A phenylalanine, set on a helix between a lysine and a run of aliphatic side chains, marked the site on bacterial mycothiol acetyltransferase where a 78-residue minibinder was modelled. All the structures and binding effects described here were computed, and none was measured.

Target: MINENLAYLSVLPLEDLKIERSSFSCSVEPLEKYFHKYVSQDVKKGLAKCFVLINEQQSRIVGYYTLSALSIPITDIPQERISKGVPYPNIPAVLIGRLAIDTNFQKQGYGKFLIADAIHKIKNATVAATILVVEAKNDDASSFYERLGFIEFKEFGGTHRKLFYPLTKLIK

Starting binder: MEEMKKLIENVDKLSDLEIFVGFYDFRKNENLSSNDREKLKEIFKELLEELGPGREKIAERLRKIFRELMKFYYGDKD

Predicted starting complex, target first:
């Protein structure tokens, strides 16, 4: 009955999640509260898609992220980081609006796993995106994304740090 | 398999994220199942051999990434 060769981790759309969302805790209240209370509304309204990483053997929620489309003014990107020959004032992008890992699974590489899953989905989507955008709520998140190779947008007066990853760097 | 060979050919130009994503994509695109654990190990061994001698630092990066993926897919321990 128990097969130790079963998949250890699965990524599910929120609509397929069977584990109670209240079991998830990441110690960052806005991310936790969003997952508990608000994400289903956003998904139903088409404001975001939500994907949940679960541990199949433990029936535990490991983490989640959201995806949504956005348009980025090309002037927000450092000039040296812009692909040459883009003739448009705005470029298509995908936002990871939220990404969080349960406290019991933090600092074990699962954040990178979620980023890789997001990139895989974007590369196989029927809608084009040139960059992946994240918002870092604090210095730890910024450091995480920067270590993965994300680049800060040009400075502006916002309270949140936005970073991006050029998706063309992941081709071939 | 051809995608993975191209990845190895360019490995010096790739970040750890790019390599990780490449292996992540490979497993997803090949639709490998739990029964393919040993196949994936063999493929990785072949890729390390393709890397060749004298590139020990790169080989260690690849081994670390492979161990991470096997941990995530199959629950393997370090």
């Amino acid at each position: 009955m128990i097969n130790e060769n079963l998949a250890y981790l699965s990524v599910l759309p929120l609509e397929d999640l069977k584990i109670e969302r209240s079991s998830f805790s990441c110690s960052v209240e806005p991310l936790e509260k969003y997952f508990h209370k608000y994400v289903s509304q956003d998904v139903k309204k088409g404001l975001a898609k939500c994907f949940v990483l679960i541990n199949e053997q433990q029936s535990r929620i490991v983490g989640y992220y959201t995806l949504s489309a956005l348009s980025i003014p090309i002037t927000d990107i450092p000039q040296e980081r812009i692909s040459k020959g883009v003739p448009y004032p705005n470029i298509p992008a995908v936002l990871i609006g939220r990404l969080a890992i349960d406290t019991n699974f933090q600092k074990q590489g699962y954040g990178k796993f979620l980023i890789a899953d997001a990139i895989h989905k974007i590369k196989n989507a029927t809608v084009a995106a040139t960059i992946l955008v994240v918002e870092a709520k604090n210095d730890d998140a910024s450091s995480f994304y920067e270590r993965l190779g994300f680049i800060e947008f040009k400075e502006f007066g916002g309270t949140h740090r936005k970073l991006f990853y050029p998706l063309t760097k992941l081709i071939k | 398999m051809e995608e993975m060979k191209k990845l190895i050919e360019n490995v010096d130009k790739l970040s750890d994220l790019e390599i990780f994503v490449g292996f992540y994509d490979f497993r997803k695109n090949e639709n490998l199942s739990s029964n393919d654990r040993e196949k994936l190990k063999e493929i990785f061994k072949e890729l390390l051999e393709e890397l060749g001698p004298g590139r020990e630092k790169i080989a260690e990066r690849l081994r670390k990434i492979f161990r991470e993926l096997m941990k995530f897919y199959y629950g393997d321990k370090d």

That residue, the target's Phe113, lay against Phe20 and Tyr24 from the binder's second helix and Phe72 and Tyr73 from its fourth. Each variant was built on the best design so far, the parent, and compared with it.

The first variant, F72E with Y73L, ranked worse. Phe72 had rested on the target's Leu9, Gly109, Tyr110 and Phe113, whereas glutamate reached Lys112 but let go of Leu9 and Tyr110. Leu73 still met Phe113 but lacked the backbone hydrogen bond to target Tyr8. Either loss could have mattered.

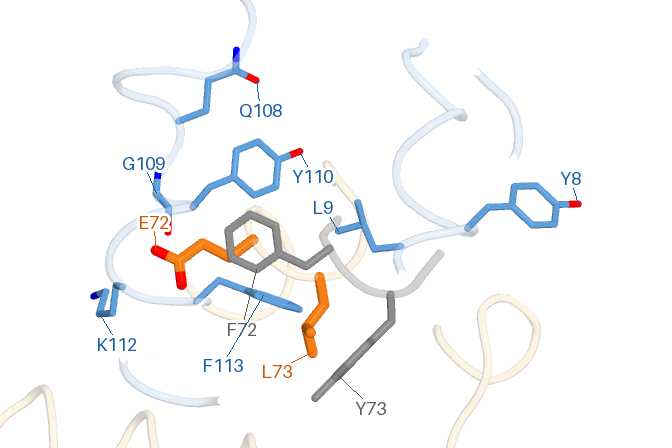
F72E and Y73L near target Tyr8, Leu9, Tyr110 and Phe113, with old side chains gray, new ones orange and target residues blue. The close-ups each come from a single predicted structure, whose polar contacts are dashed; a bond that most other predictions lack is treated as absent in the text.

L17F with L32V was predicted to strengthen binding and became the parent. On the second helix, Leu17 had touched the target's Ile115, Leu148 and Tyr165, and phenylalanine added Lys112, Ala116 and Ile119, although binder Glu18 lost its hold on Tyr165 and Leu170. The ring probably filled this largely hydrophobic patch better. Loop position 32 made no lasting contact, but its share was not tested separately.

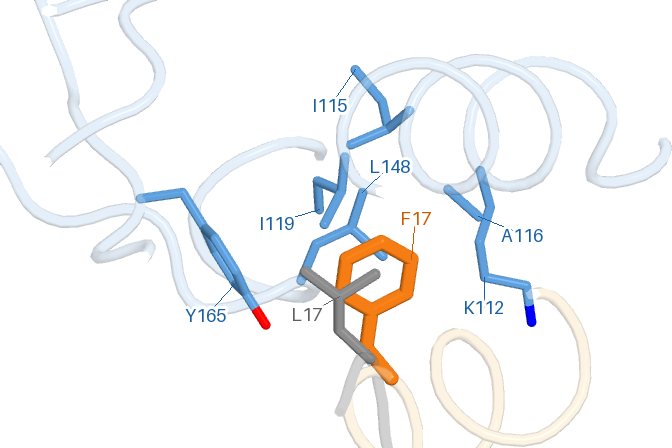
L17F among target Lys112, Ile115, Ala116, Ile119, Leu148 and Tyr165.

F17P ranked far worse. The binder could no longer be placed reliably, so there were no new contacts to read. Proline removed the aromatic ring and, lacking an amide hydrogen, may also have disturbed the helix.

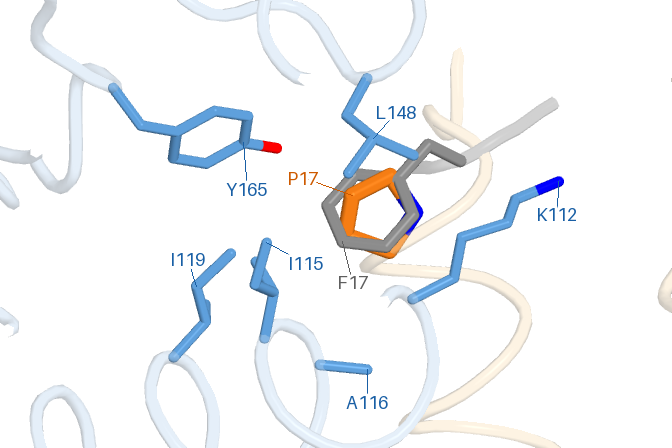
F17P with target Ile115, Ile119, Leu148 and Tyr165.

F17W with N29S came out behind in the prediction. Tryptophan kept the phenylalanine's partners and added hydrogen bonds to target Tyr165 and the Leu148 backbone, but binder Val21 came off target Ala116. In the loop, serine lost Asn29's faint contact with target His120 and Asn124. Perhaps the indole was too bulky to let the helix settle.

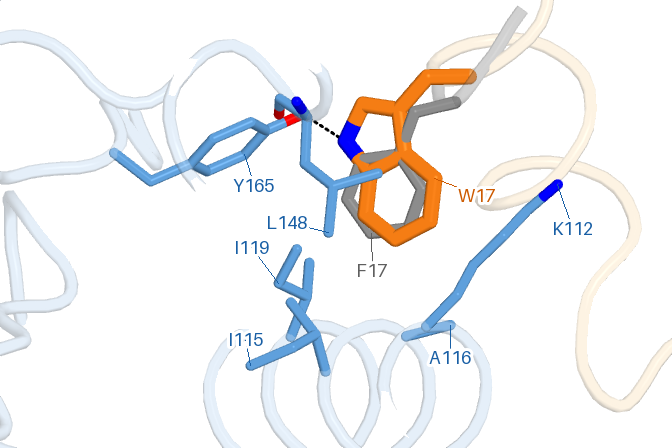
F17W beside target Ala116, Leu148 and Tyr165.

Together, N29Q and F72N were predicted to weaken binding greatly. Neither new side chain held the target, so the packing around position 72 was gone. The binder shifted, losing the salt bridge from its Glu68 to Lys112, the backbone bond from its Tyr73 to Tyr8, and its Phe17 contact with Ala116. A small amide was probably a poor substitute for a hydrophobic ring.

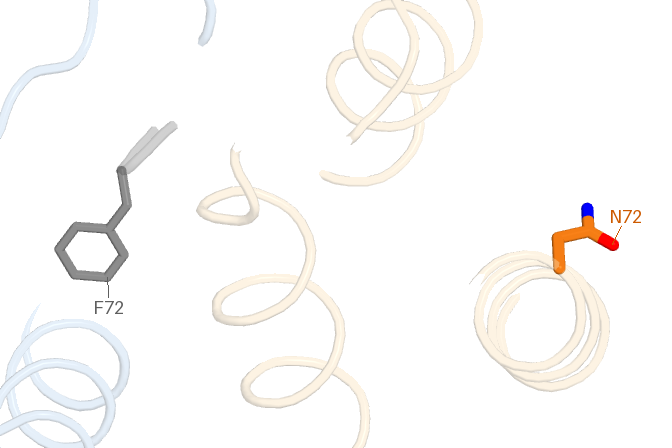
F72N, with the old binder laid onto the new pose and no target residue close enough to draw.

K41Y left predicted binding about the same and was not kept. Neither lysine nor tyrosine at this third-helix position engaged the target.

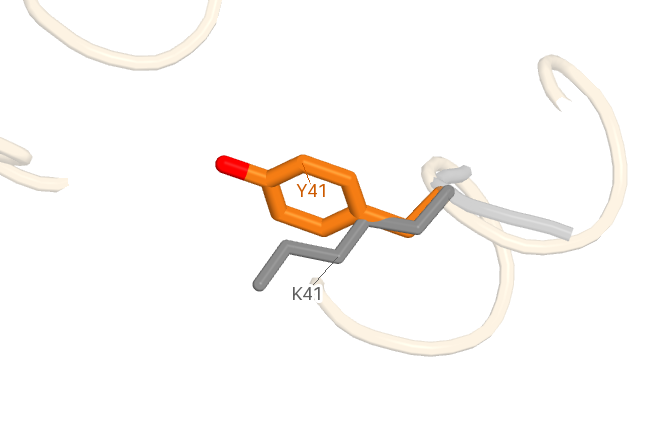
K41Y, with no target residue within drawing range.

The variant carrying E3Q, L7I and K28Q ranked better and took over as parent. Positions 3 and 7, in the first helix, made no stable target contact, while Gln28 lay against target His120 as the lysine had. A neutral amide may have suited the histidine better than a positive charge, though no single replacement could be credited.

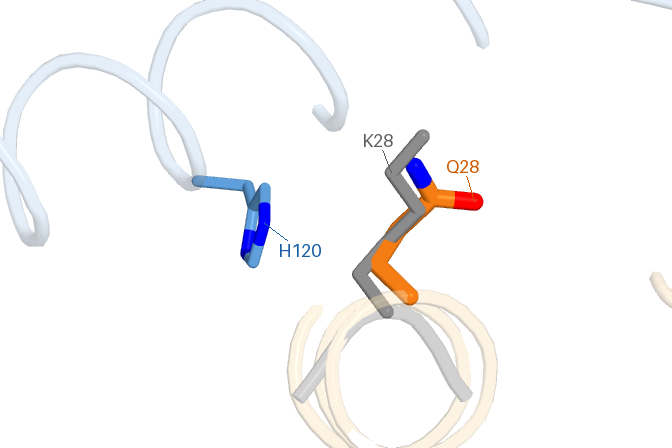
K28Q next to target His120.

E9K, N10Q and K57E were predicted to diminish binding. None of the original residues held the target, and of the new ones only Gln10 grazed it, at Ile171. Yet the binder moved. Its Glu18 gained a hydrogen bond to Tyr165 and a salt bridge to Lys169, while its Phe17, Glu68 and Phe72 parted from Ala116, Lys112 and Gly109, respectively. The gains apparently did not cover the losses.

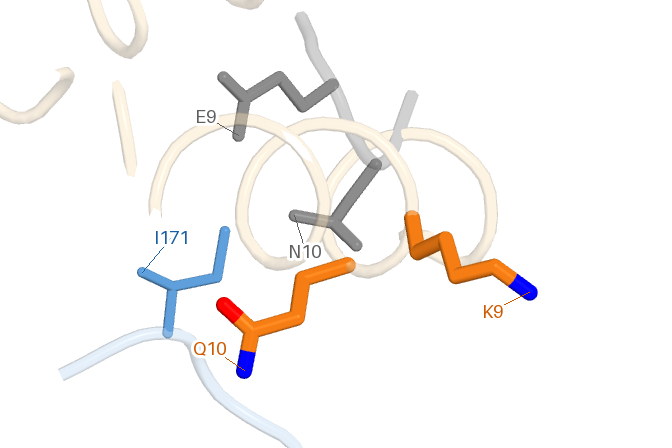
N10Q and E9K, shown with target Ile171.

I58S came out ahead in the prediction and was carried forward. This fourth-helix position had no persistent target contact before or after, so the contacts did not explain the gain.

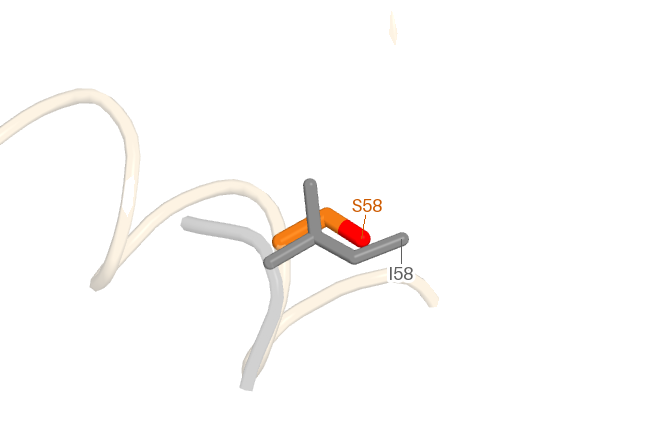
I58S, with no target residue near enough to show.

With N35I, D36M and F72Y, the design was predicted to bind far worse. The two loop positions lost their light touch on target Asn5, and Tyr72 kept none of the phenylalanine's packing. The pose changed, breaking the salt bridge between binder Glu68 and target Lys112. There may have been no room for the added hydroxyl, although the loop replacements could also have contributed.

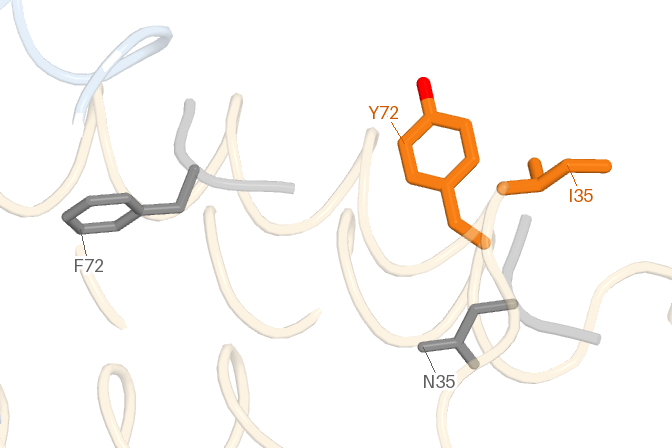
F72Y and N35I, with the old binder superposed on the new pose and no target residue in range.

Y24K, N35T and Y74G also ranked far worse. Tyr24 had lain across the target's Phe113, Ala116, Asp117 and His120, hydrogen-bonding to the aspartate. Lysine formed a salt bridge there instead but lost His120. Glycine kept only a trace of Tyr74's packing along target Asn5, Leu6 and Ala7. Although Thr35 reached target Tyr8, the binder shifted and its Tyr73 lost the backbone bond to that residue. The new contacts seemingly could not make up for the missing rings.

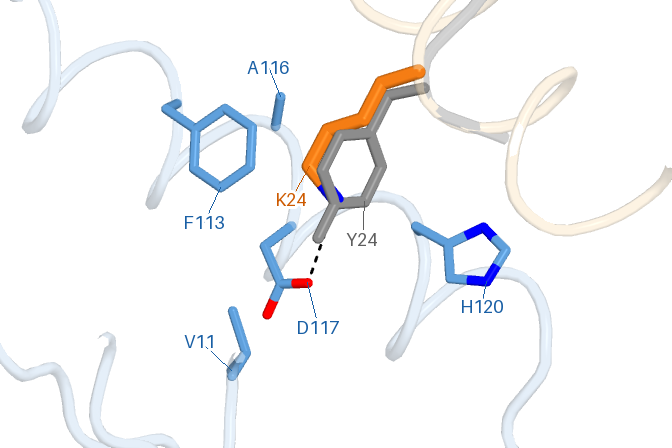
Y24K with target Val11, Phe113, Ala116, Asp117 and His120.

The combination of F17L, F20A and F72M was predicted to weaken binding sharply. Leu17 fell back to the target's Ile115, Leu148 and Tyr165, Ala20 kept Lys112 but lost Phe113 and Ala116, and Met72 no longer reached Leu9. All three remained hydrophobic, which suggested that size and shape mattered too.

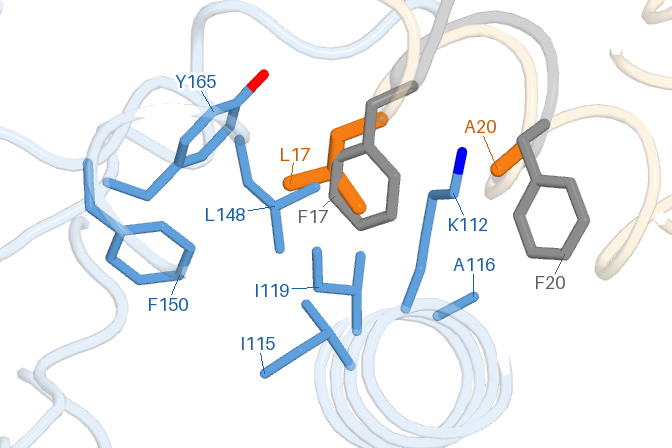
F17L and F20A near target Lys112, Ile115, Ala116, Leu148 and Tyr165.

N29D with N35L was predicted to boost binding, giving a new parent. The loop asparagines had only brushed target His120 and Asn5, respectively, and neither successor made a lasting contact. The interface offered no clear reason for the improvement.

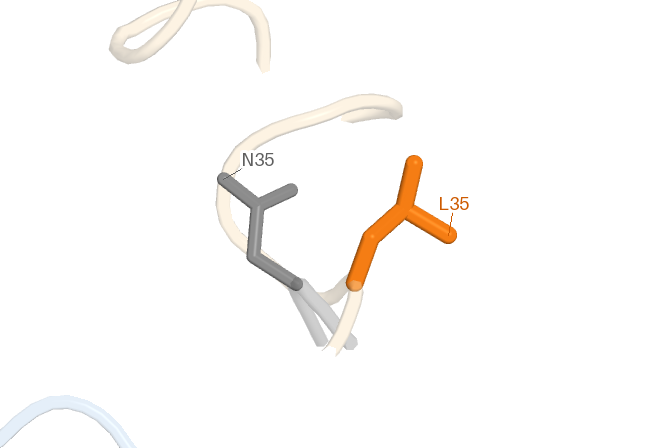
N35L, with no target residue close enough to appear.

Q28K with L69V ranked worse. Lysine still lay on target His120, while valine lost Leu69's marginal contact with target Phe113. This agreed with a preference for a neutral residue at 28, but again that replacement was not isolated.

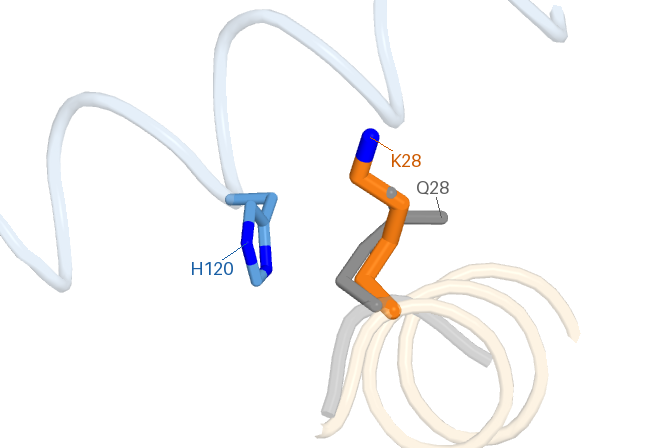
Q28K beside target His120.

R37A made no appreciable difference to the ranking, and the parent stayed. Alanine gave up the arginine's packing on target Asn5 but kept the backbone hydrogen bond to it, suggesting that this third-helix side chain added little.

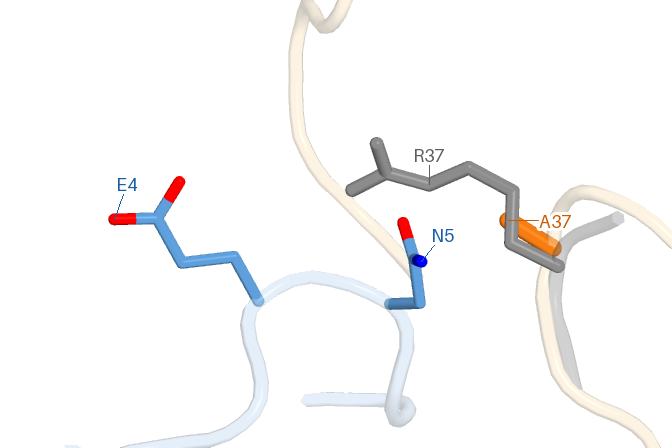
R37A near target Glu4 and Asn5.

The best design therefore carried E3Q, L7I, L17F, K28Q, N29D, L32V, N35L and I58S. It ranked far better than the start, with a confidently predicted interface.

Final binder: MEQMKKIIENVDKLSDFEIFVGFYDFRQDENVSSLDREKLKEIFKELLEELGPGREKSAERLRKIFRELMKFYYGDKD

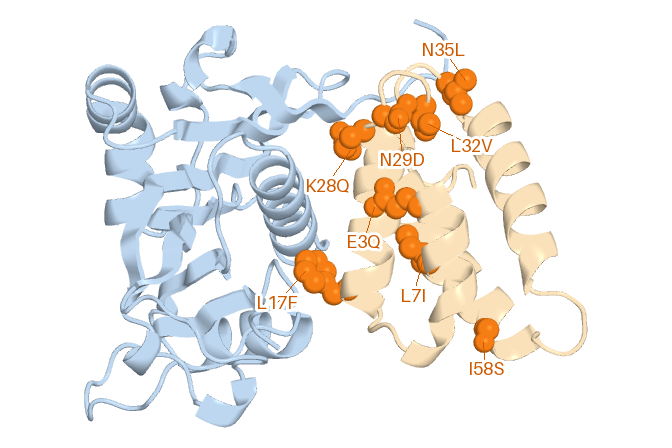
The final complex, with the target pale blue, the binder pale orange and side chains that differ from the start as orange spheres.

Overall, the predictions favored aromatic rings gathered around the target helix that bears Phe113. At binder position 17, phenylalanine fared best, spanning the patch from Ala116 to Leu148 and Tyr165, while designs with leucine or tryptophan ranked lower and proline far lower. Position 72 likewise appeared to want phenylalanine, against the target's Leu9, Gly109, Tyr110 and Phe113. Every variant that replaced it fell behind, though each carried other replacements, and the same caution applied to the case for keeping Phe20, Tyr24, Tyr73 and Tyr74.

Around that core, the favored design kept polar links from its Tyr24 to Asp117, Asp25 to His120 and Glu68 to Lys112, plus backbone bonds to target Asn5 and Tyr8, and set a neutral Gln28 beside His120. The predictions argued against shrinking the interface rings or trading them for polar side chains, even where a new hydrogen bond or salt bridge came in return.